The target is the biotin carboxyl carrier protein of acetyl-CoA carboxylase, from the PVC group of bacteria.

Target sequence: MVGTFYKSPSPDADAYVKVGDSVDEGTVICIIEAMKVMNQIKADKSGVIQRILVDDATPVEFGQGLFVIA

Starting antibody Fv, heavy chain then light chain: VH: QVQLQESGPGLVKPSETLSLTCTVSGYPYDYKLIWGWIRQPPGKGLEWIGSIYGPTMTSYNPSLKTRVTISVDTSKNQFSLKLSSVTAADTAVYYCARSDKPSSSSSKKRRLDFAIWGQGTMVTVSS VL: QSALTQPPSASGSPGQSVTISCTGTSSDIGNNDYVSWYQQHPGKAPKLMIYEVSKRPSGVPDRFSGSKSGNTASLTVSGLQAEDEADYYCSSYVSDLTFVFGGGTKLTVL

Co-folded model of the target and the binder:
Amino acid sequence: MVGTFYKSPSPDADAYVKVGDSVDEGTVICIIEAMKVMNQIKADKSGVIQRILVDDATPVEFGQGLFVIA
Amino acid sequence: QVQLQESGPGLVKPSETLSLTCTVSGYPYDYKLIWGWIRQPPGKGLEWIGSIYGPTMTSYNPSLKTRVTISVDTSKNQFSLKLSSVTAADTAVYYCARSDKPSSSSSKKRRLDFAIWGQGTMVTVSS
Amino acid sequence: QSALTQPPSASGSPGQSVTISCTGTSSDIGNNDYVSWYQQHPGKAPKLMIYEVSKRPSGVPDRFSGSKSGNTASLTVSGLQAEDEADYYCSSYVSDLTFVFGGGTKLTVL
Repeated sequence: MVGTFYKSPSPDADAYVKVGDSVDEGTVICIIEAMKVMNQIKADKSGVIQRILVDDATPVEFGQGLFVIA
Repeated sequence: QVQLQESGPGLVKPSETLSLTCTVSGYPYDYKLIWGWIRQPPGKGLEWIGSIYGPTMTSYNPSLKTRVTISVDTSKNQFSLKLSSVTAADTAVYYCARSDKPSSSSSKKRRLDFAIWGQGTMVTVSS
Repeated sequence: QSALTQPPSASGSPGQSVTISCTGTSSDIGNNDYVSWYQQHPGKAPKLMIYEVSKRPSGVPDRFSGSKSGNTASLTVSGLQAEDEADYYCSSYVSDLTFVFGGGTKLTVL
């Protein structure tokens, strides 16, 4: 997916997740904007956010890793 | 020092699209700041038109939302306003503006104000 | 929408203090830390005087102060000088990149 990574739904809102948070499958973890659509991205497994690999408001590409969940 | 300069046609015919560009100089376009367009009809108050964060996250004044588009061209250090289907009510001075950076690197409090403004450009809608 | 209400005018003599009010809802003002004030001289762009209710940007004299109580924000200009004669606008950041402005107050120095 080619788009833009956003950590929160707006600059004044808290990020959906931070390093150390526990998540479950289906937990919203970020937004990827692509083709003018703001897509909520959900965790595909349960675990703890170990790393966030991208910076807010930056471009991302198809297959690019966004989070490390363990 | 960052400077903002509005440019575009000063006269636009009714029903056409108003198109303005804000050129950023002295510092690169910073996606992590909030950028906005504000207008002021002659003798009237300030009206927020819209804001952009990052390259694509926008919000628009509900009264204008169906007619307004804000976009960014980082290769030219510019962001733009398009307002379609204009009428005489759209005659105003148009300002671009930007927020400032937080005061410290560990600060979690984002600036949510317009600290830096362009000089403004008058746009008249007339046949 | 959520227009912020300001008195259309205010006045004071040199050396005195004047306070300009800005009234909104709880979401616009009362429960909102992102209230700002702008000064505008004729023919000029607005200038940020106060942000986050009471903070002054660098270069703004300390005779400009901001506060709020309930759903009303206030800008106080003490030690009034001729150069303070201008229009003053309050503004708030509501949410989701959305801003509102007050109608403005013309401050006259007598």

Every structure and binding effect described here was computed, not measured in a laboratory. Residues are numbered sequentially along each chain, not by an antibody scheme.

## Round 1: heavy Leu112 to Phe

The first edit was heavy Leu112 to Phe, in the third heavy loop (CDR-H3). In the starting design, the template for this round, Leu112 only grazed the target's Asp12. With Phe in place, the design was predicted to bind better, and it became the new template. Phe112 lay against both Pro11 and Asp12 of the target, although heavy Tyr53 lost its backbone hydrogen bond to the target's Tyr6. The likely reason for the gain is size: a broad aromatic ring covers more of a proline than leucine does.

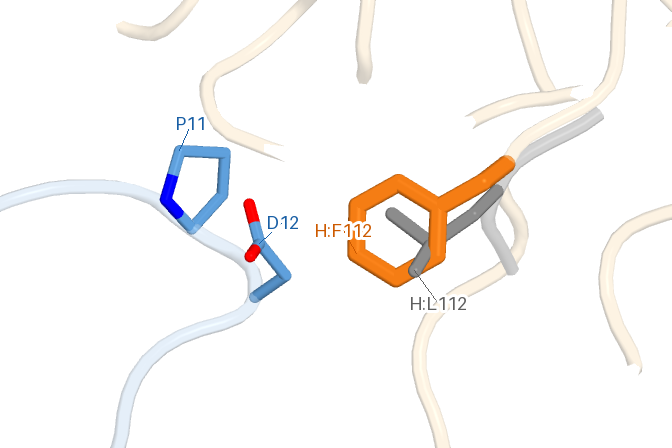
Heavy Leu112 to Phe beside target Pro11 and Asp12, with the old side chain in gray, the new one in orange and the target's residues in blue. In every panel, a dashed line is a polar contact in that particular model; some don't hold up in repeat predictions, and the text doesn't count them.

## Round 2: heavy Tyr31 to Phe

Heavy Tyr31, in CDR-H1, had only marginal contact with the target's Ala57. The edit to Phe removed its hydroxyl and kept the ring. Predicted affinity was essentially unchanged, so the template stayed as it was, with Tyr31. Phe31 touched Ala57 just as lightly. The hydroxyl probably contributed little, since Ala57 has no polar side chain for it to meet.

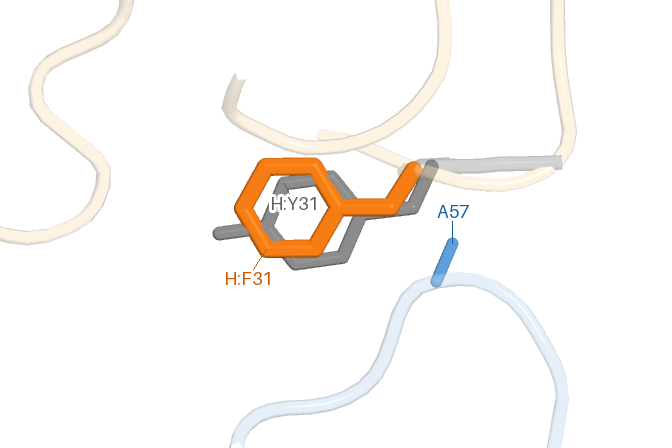
Heavy Tyr31 to Phe, drawn with target Ala57.

## Round 3: heavy Arg110 to Lys

Heavy Arg110, in CDR-H3, rested against the target's Pro11, and its side chain hydrogen-bonded to that residue's backbone. The edit replaced it with Lys, which is also positively charged. The modelled interface improved, and Lys110 was carried forward in a new template. Lys110 still lay against Pro11, but the hydrogen bond was gone. The listed contacts therefore don't explain the gain; they show only that the arginine's hydrogen bond was not essential to the prediction.

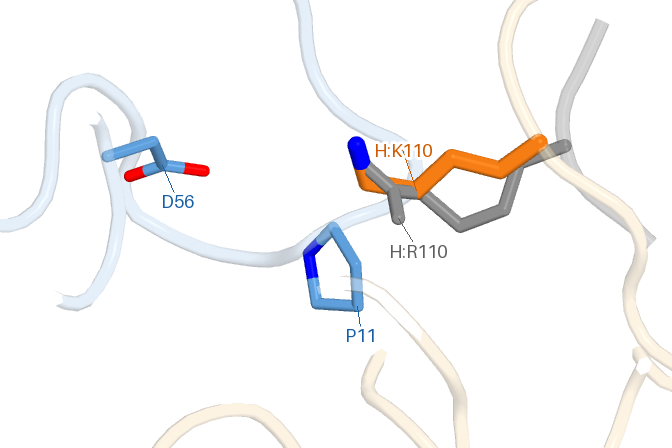
Heavy Arg110 to Lys, drawn with target Pro11 and Asp56.

## Round 4: heavy Tyr53 to Val, with light Ser95 to Thr

Two edits came together. Heavy Tyr53, in CDR-H2, lay across the target's Tyr6, Pro11 and Asp56 and hydrogen-bonded to Asp56. Light Ser95, in CDR-L3, just reached Asp12. Val and Thr replaced them, and predicted affinity fell sharply; the template was kept. The model could not place either new side chain reliably. Val has neither an aromatic ring nor a hydroxyl, which may have cost much of the tyrosine's contact, but the pairing leaves the blame unassigned.

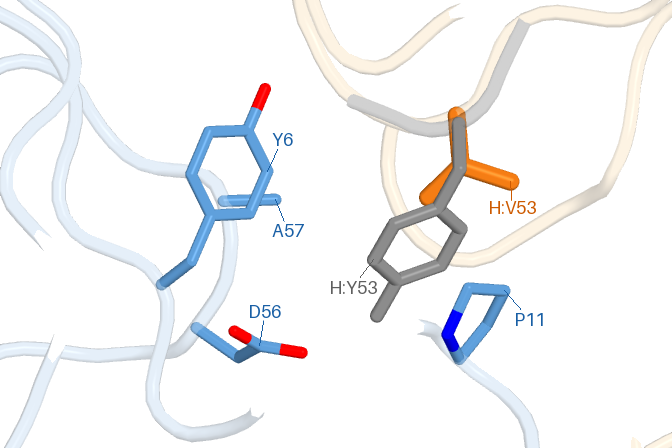
Heavy Tyr53 to Val, laid onto the earlier design's pose, with target Tyr6, Pro11, Asp56 and Ala57.

## Round 5: heavy Tyr31 to Ile, with light Tyr93 to Ser

This round returned to heavy Tyr31, at the edge of Ala57, and changed it to Ile. It also changed light Tyr93, a CDR-L3 residue that lay against the target's Asp12 and hydrogen-bonded to it, to Ser. The pair was expected to be a much weaker binder, and the template did not change. Neither replacement had a trustworthy position in the model. Serine can still hydrogen-bond but is far smaller than tyrosine, so lost reach toward Asp12 is a plausible cause, though not one this pair can prove.

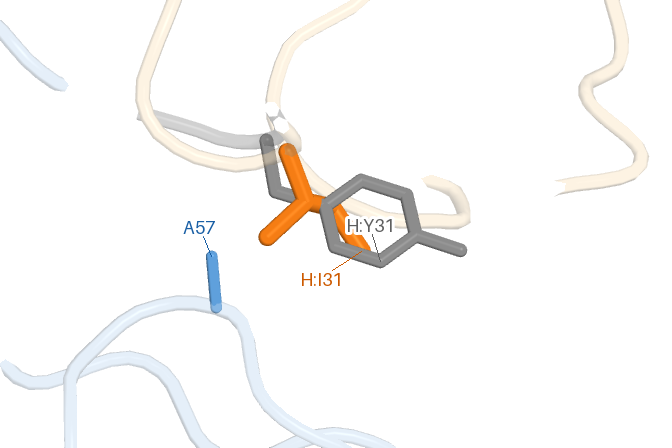
Heavy Tyr31 to Ile, laid onto the earlier design's pose, with target Ala57.

## Round 6: heavy Tyr53 to Leu

Here heavy Tyr53 was edited alone. The template's tyrosine still covered the target's Tyr6, Pro11 and Asp56, with its hydrogen bond to Asp56, and the edit put Leu in its place. The modelled interface deteriorated greatly, so Tyr53 stayed in the template. Leu53 had no dependable placement. Leucine is greasy and fairly large, but it cannot hydrogen-bond through its side chain and has no ring. That probably matters at a spot that mixes a proline, a tyrosine and a charged aspartate.

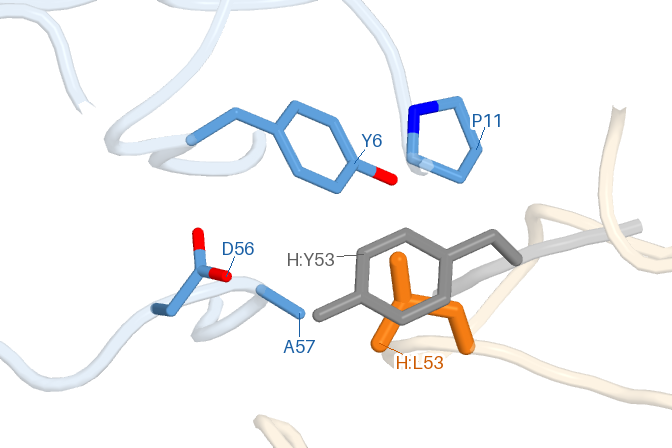
Heavy Tyr53 to Leu, drawn with target Tyr6, Pro11, Asp56 and Ala57.

## Round 7: heavy Thr56 to Gly, with light Val94 to Lys

Heavy Thr56, in CDR-H2, hydrogen-bonded through its side chain to the target's Tyr6 and Glu33, lay against Glu33, and made a backbone hydrogen bond to Tyr6. It became Gly. Light Val94, in CDR-L3, had no steady contact with the target and became Lys. Predicted binding was far weaker, and the template was retained. Gly56 kept only the backbone bond, Lys94 found no steady partner, and neighboring heavy Pro55 lost its contact with Ala57. Glycine has no side chain to replace the threonine's hydrogen bonds, a likely part of the loss, though Lys94 may have contributed.

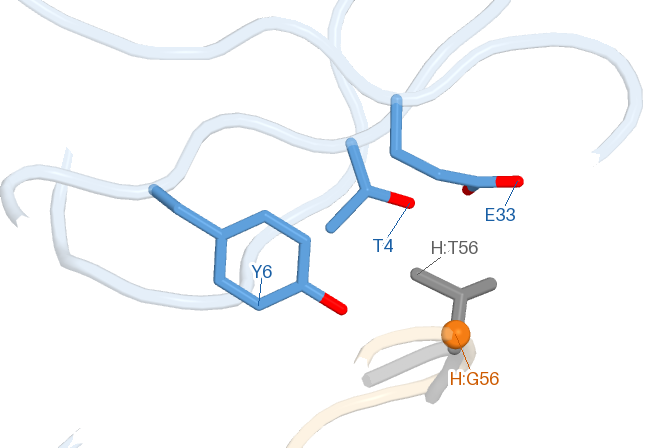
Heavy Thr56 to Gly, drawn with target Thr4, Tyr6 and Glu33.

## Round 8: heavy Tyr29 to Phe, with light Asp96 to Arg

Heavy Tyr29, in CDR-H1, had no steady target contact and was changed to Phe. Light Asp96, in CDR-L3, hydrogen-bonded to the target's Ser10 and, through its backbone, to Asp12, whose negative charge sat close to its own. It was changed to Arg. The double variant was predicted to bind worse, and the template stood. Arg96 lay against Ser10 and kept the backbone bond, while heavy Ile34 lost its contact with Pro11. Reversing the charge beside Asp12 should have been favorable on its own, so the loss may stem from arginine's bulk or from the other edit.

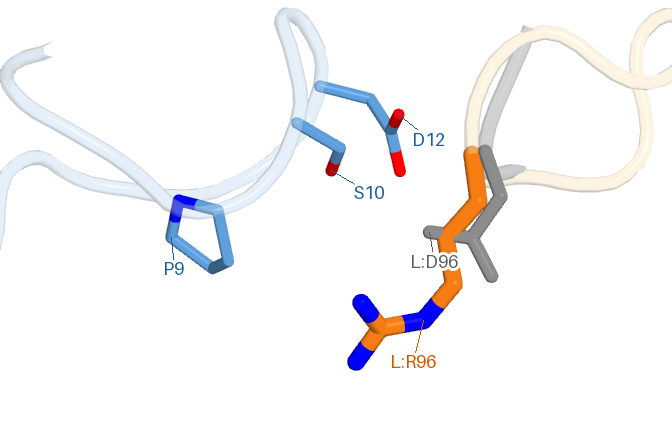
Light Asp96 to Arg, drawn with target Pro9, Ser10 and Asp12.

## Round 9: heavy Tyr31 to Lys, with heavy Ile34 to Trp

Both edits fell in CDR-H1. Tyr31, still only brushing Ala57, became Lys, and Ile34, which rested on the target's Pro11, became Trp. Predicted affinity dropped steeply, and neither edit was kept. The model gave no reliable position for either side chain. Tryptophan is much larger than isoleucine and may not have fitted the same space, but the lysine could equally be at fault.

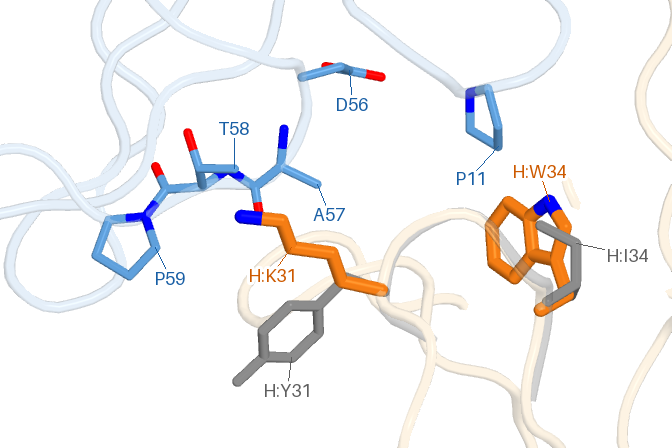
Heavy Tyr31 to Lys and Ile34 to Trp, laid onto the earlier design's pose, with target Pro11, Asp56, Ala57, Thr58 and Pro59.

## Round 10: light Leu97 to Thr

Light Leu97, in CDR-L3, lay against the target's Pro11. The edit to Thr made it smaller and more polar. The variant was expected to be a weaker binder, and Leu97 remained in the template. Thr97 no longer covered Pro11 and merely skimmed Ser10 and Asp12. Heavy Met57 picked up contact with Pro11, but light Asp96 lost its hydrogen bond to Ser10. The simplest inference is that a nonpolar proline is better matched by leucine than by threonine.

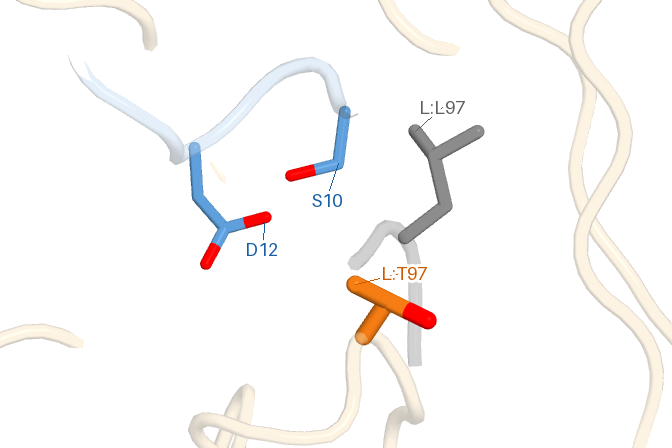
Light Leu97 to Thr, with the old binder laid onto the new pose, beside target Ser10 and Asp12.

## Round 11: heavy Thr56 to Leu

This time heavy Thr56 changed alone, from a residue hydrogen-bonded to the target's Tyr6 and Glu33 to Leu. The modelled interface deteriorated severely, and the template kept its threonine. No confident placement emerged for Leu56. Its side chain cannot form hydrogen bonds, so it would leave the charged Glu33 facing a greasy group, which probably accounts for much of the damage.

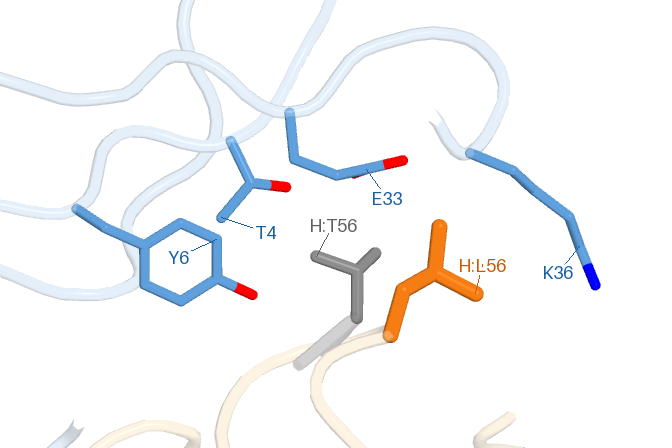
Heavy Thr56 to Leu, drawn with target Thr4, Tyr6, Glu33 and Lys36.

## Round 12: light Leu97 to Gly

Light Leu97, the residue resting on Pro11, was now reduced to Gly. Predicted binding was weaker, and the template again held on to leucine. Gly97 made no steady contact with the target. Heavy Met57 moved into contact with Pro11, as it had with Thr97, while light Asp96 lost its backbone hydrogen bond to Asp12. Removing the side chain altogether probably left part of the proline uncovered.

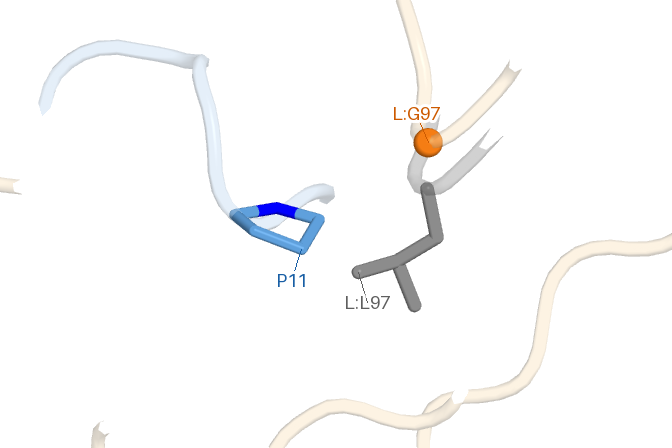
Light Leu97 to Gly, drawn with target Pro11.

## Round 13: light Tyr93 to Ser, with light Asp96 to Arg

Two CDR-L3 residues changed together. Tyr93, in contact with Asp12 and hydrogen-bonded to it, became Ser; Asp96, bonded to Ser10 and Asp12, became Arg. The pair was predicted to bind much worse, leaving the template untouched. Neither new side chain was placed with confidence. The loss of the large tyrosine may again have mattered, but Arg96 had also been present in an earlier decline, so the two effects cannot be separated.

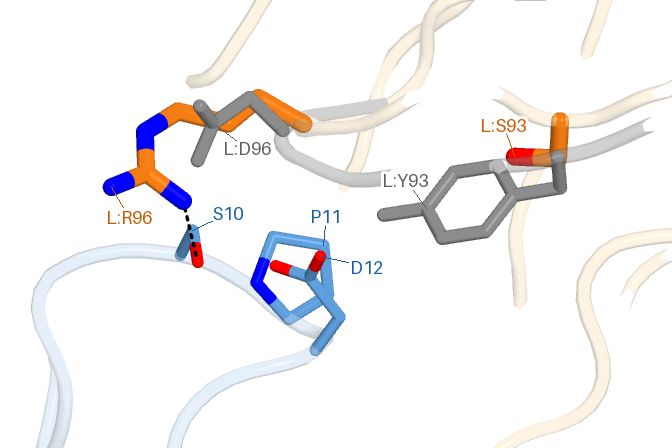
Light Tyr93 to Ser and Asp96 to Arg, drawn with target Ser10, Pro11 and Asp12.

## Round 14: light Asp96 to Lys

Light Asp96 was then edited alone, to Lys. The aspartate's hydrogen bonds to Ser10 and Asp12 came with a drawback: its negative charge sat near that of Asp12. Predicted affinity rose, and Lys96 entered the new template. The lysine lay against Ser10 and preserved the backbone hydrogen bond to Asp12, though the bond to Ser10 was lost. Replacing a repulsive charge with an attractive one is the likely benefit.

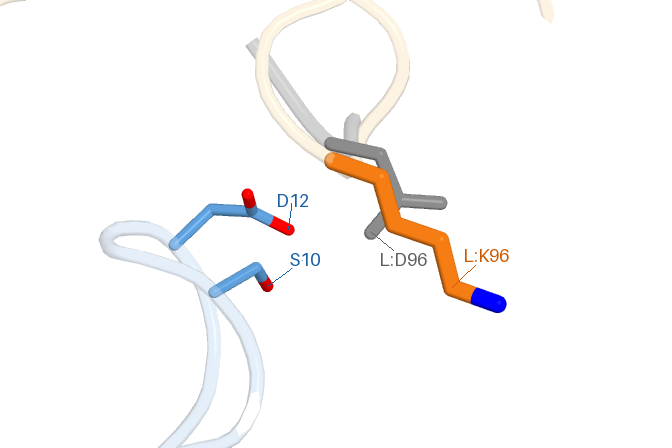
Light Asp96 to Lys, drawn with target Ser10 and Asp12.

## Round 15: heavy Tyr31 to Asn, with heavy Phe112 to Arg

Heavy Tyr31, on the fringe of Ala57, became Asn, and heavy Phe112, lying against Pro11 and Asp12, became Arg. Predicted binding was far weaker, so both original residues stayed in the template. Neither newcomer had a settled position. Arginine's charge could in principle suit Asp12, but it gives up the aromatic ring that covered Pro11; whether that or Asn31 did the harm is unresolved.

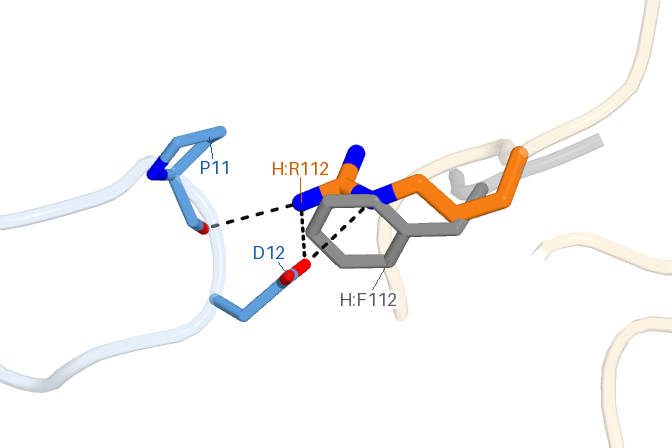
Heavy Phe112 to Arg, drawn with target Pro11 and Asp12.

## Round 16: heavy Pro55 to Leu, with light Ser95 to Asp

Heavy Pro55, in CDR-H2, rested on the target's Thr4 and Ala57 and was changed to Leu. Light Ser95, at the margin of Asp12, was changed to Asp. The double variant was expected to be a much weaker binder, and the template was unchanged. Leu55 lost both contacts and only skirted Tyr6, while heavy Tyr31 and Tyr53 gained contact with Ala57. Asp95 stayed at the margin of Asp12, where two negative charges would be expected to repel, but the share owed to each edit is unknown.

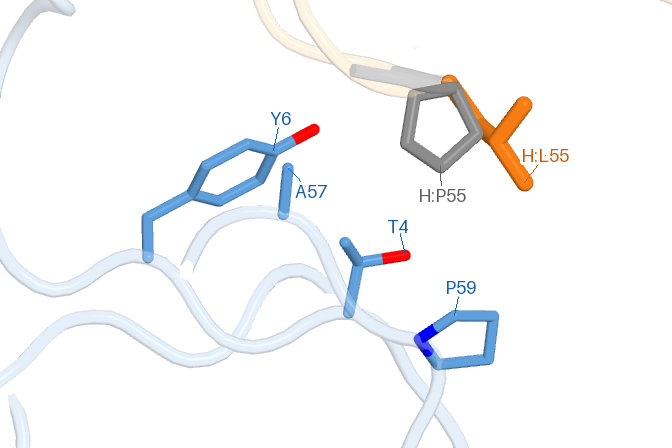
Heavy Pro55 to Leu, drawn with target Thr4, Tyr6, Ala57 and Pro59.

## Round 17: heavy Lys32 to Tyr, with light Ser95 to Asp

Heavy Lys32, in CDR-H1, formed a salt bridge with the target's Asp55. It became Tyr, again alongside light Ser95 to Asp. The modelled interface deteriorated badly, and Lys32 and Ser95 both stayed. Tyr32 lay against Asp56, its side chain hydrogen-bonded to that residue's backbone, while Asp95 still only edged Asp12. The new contacts probably did not make up for the lost charge pairing, although Asp95 may share the blame.

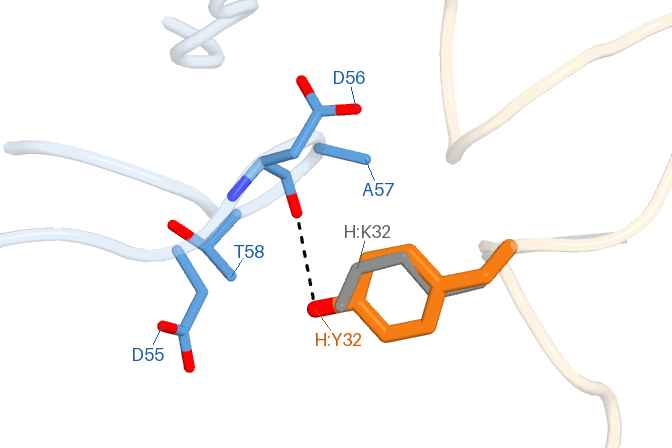
Heavy Lys32 to Tyr, drawn with target Asp55, Asp56, Ala57 and Thr58.

## Round 18: heavy Tyr31 to Leu, with heavy Ser99 to Thr

Heavy Tyr31, barely in reach of Ala57, became Leu, and heavy Ser99, a CDR-H3 residue without steady target contact, became Thr. The design was predicted to bind better, and both edits were taken into the template. Leu31 touched Ala57 as slightly as tyrosine had, and Thr99 still met nothing steadily. The contacts don't explain the improvement, nor do they show which edit brought it.

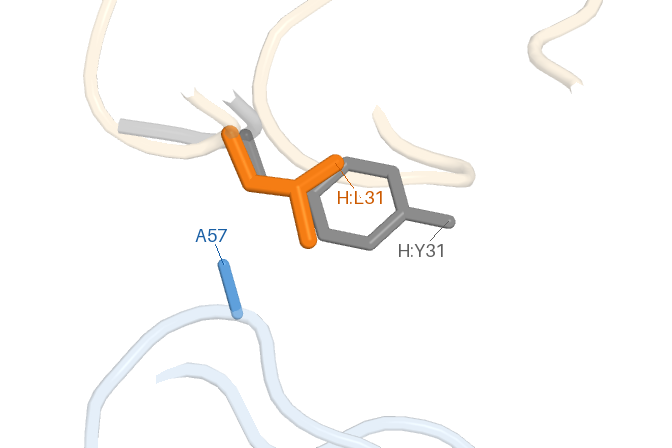
Heavy Tyr31 to Leu, drawn with target Ala57.

## The resulting design

The best design overall was the template from round 18. It carried heavy Tyr31 to Leu, Ser99 to Thr, Arg110 to Lys and Leu112 to Phe, plus light Asp96 to Lys. Its predicted binding was far stronger than that of the starting design, and its interface was modelled with confidence.

Final antibody Fv, heavy chain then light chain: VH: QVQLQESGPGLVKPSETLSLTCTVSGYPYDLKLIWGWIRQPPGKGLEWIGSIYGPTMTSYNPSLKTRVTISVDTSKNQFSLKLSSVTAADTAVYYCARTDKPSSSSSKKKRFDFAIWGQGTMVTVSS VL: QSALTQPPSASGSPGQSVTISCTGTSSDIGNNDYVSWYQQHPGKAPKLMIYEVSKRPSGVPDRFSGSKSGNTASLTVSGLQAEDEADYYCSSYVSKLTFVFGGGTKLTVL

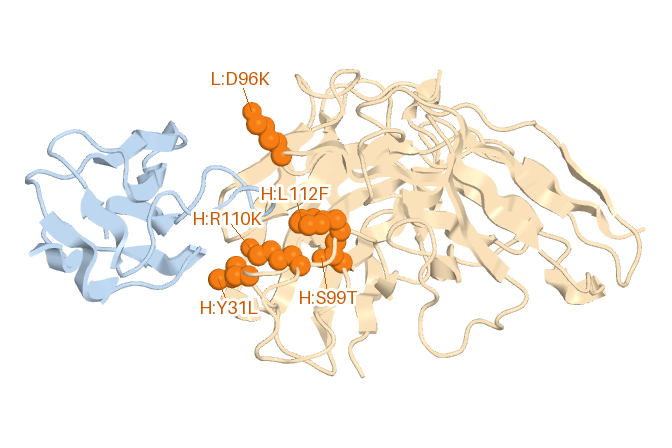
The whole final complex, with the target in pale blue, the binder in pale orange and the side chains that differ from the start as orange spheres.

## What this target wants from a binder

The predictions favor a binder that covers the target's Pro11 with nonpolar and aromatic side chains while meeting the surrounding acidic residues with positive charge or hydrogen bonds.

On the heavy chain, position 53 needs tyrosine: leucine alone was far worse, as was valine in a pair. Position 56 needs a small side chain that can hydrogen-bond to Tyr6 and Glu33, since leucine alone failed badly and glycine did so in a pair. Phe112 was favored over leucine for covering Pro11, and Lys110 over arginine for reasons the contacts leave open. Lys32, facing Asp55, and Pro55, on Thr4 and Ala57, look worth keeping, as does Ile34 on Pro11, but each was tested only alongside another edit. Position 31 accepted phenylalanine without change and leucine within an improved pair; isoleucine, lysine and asparagine appeared only in pairs that did much worse.

On the light chain, position 97 favors leucine on Pro11 over threonine or glycine. Position 96 favors lysine near Asp12. Arginine there appeared only in losing pairs, so positive charge alone is no guarantee. Tyr93 seems valuable for its contact with Asp12, because both pairs that replaced it with serine fell sharply.

What to avoid, on these predictions, is shrinking the residues that cover Pro11, putting purely greasy side chains where Glu33 or Asp56 expects a hydrogen bond, and, more tentatively, adding negative charge near Asp12.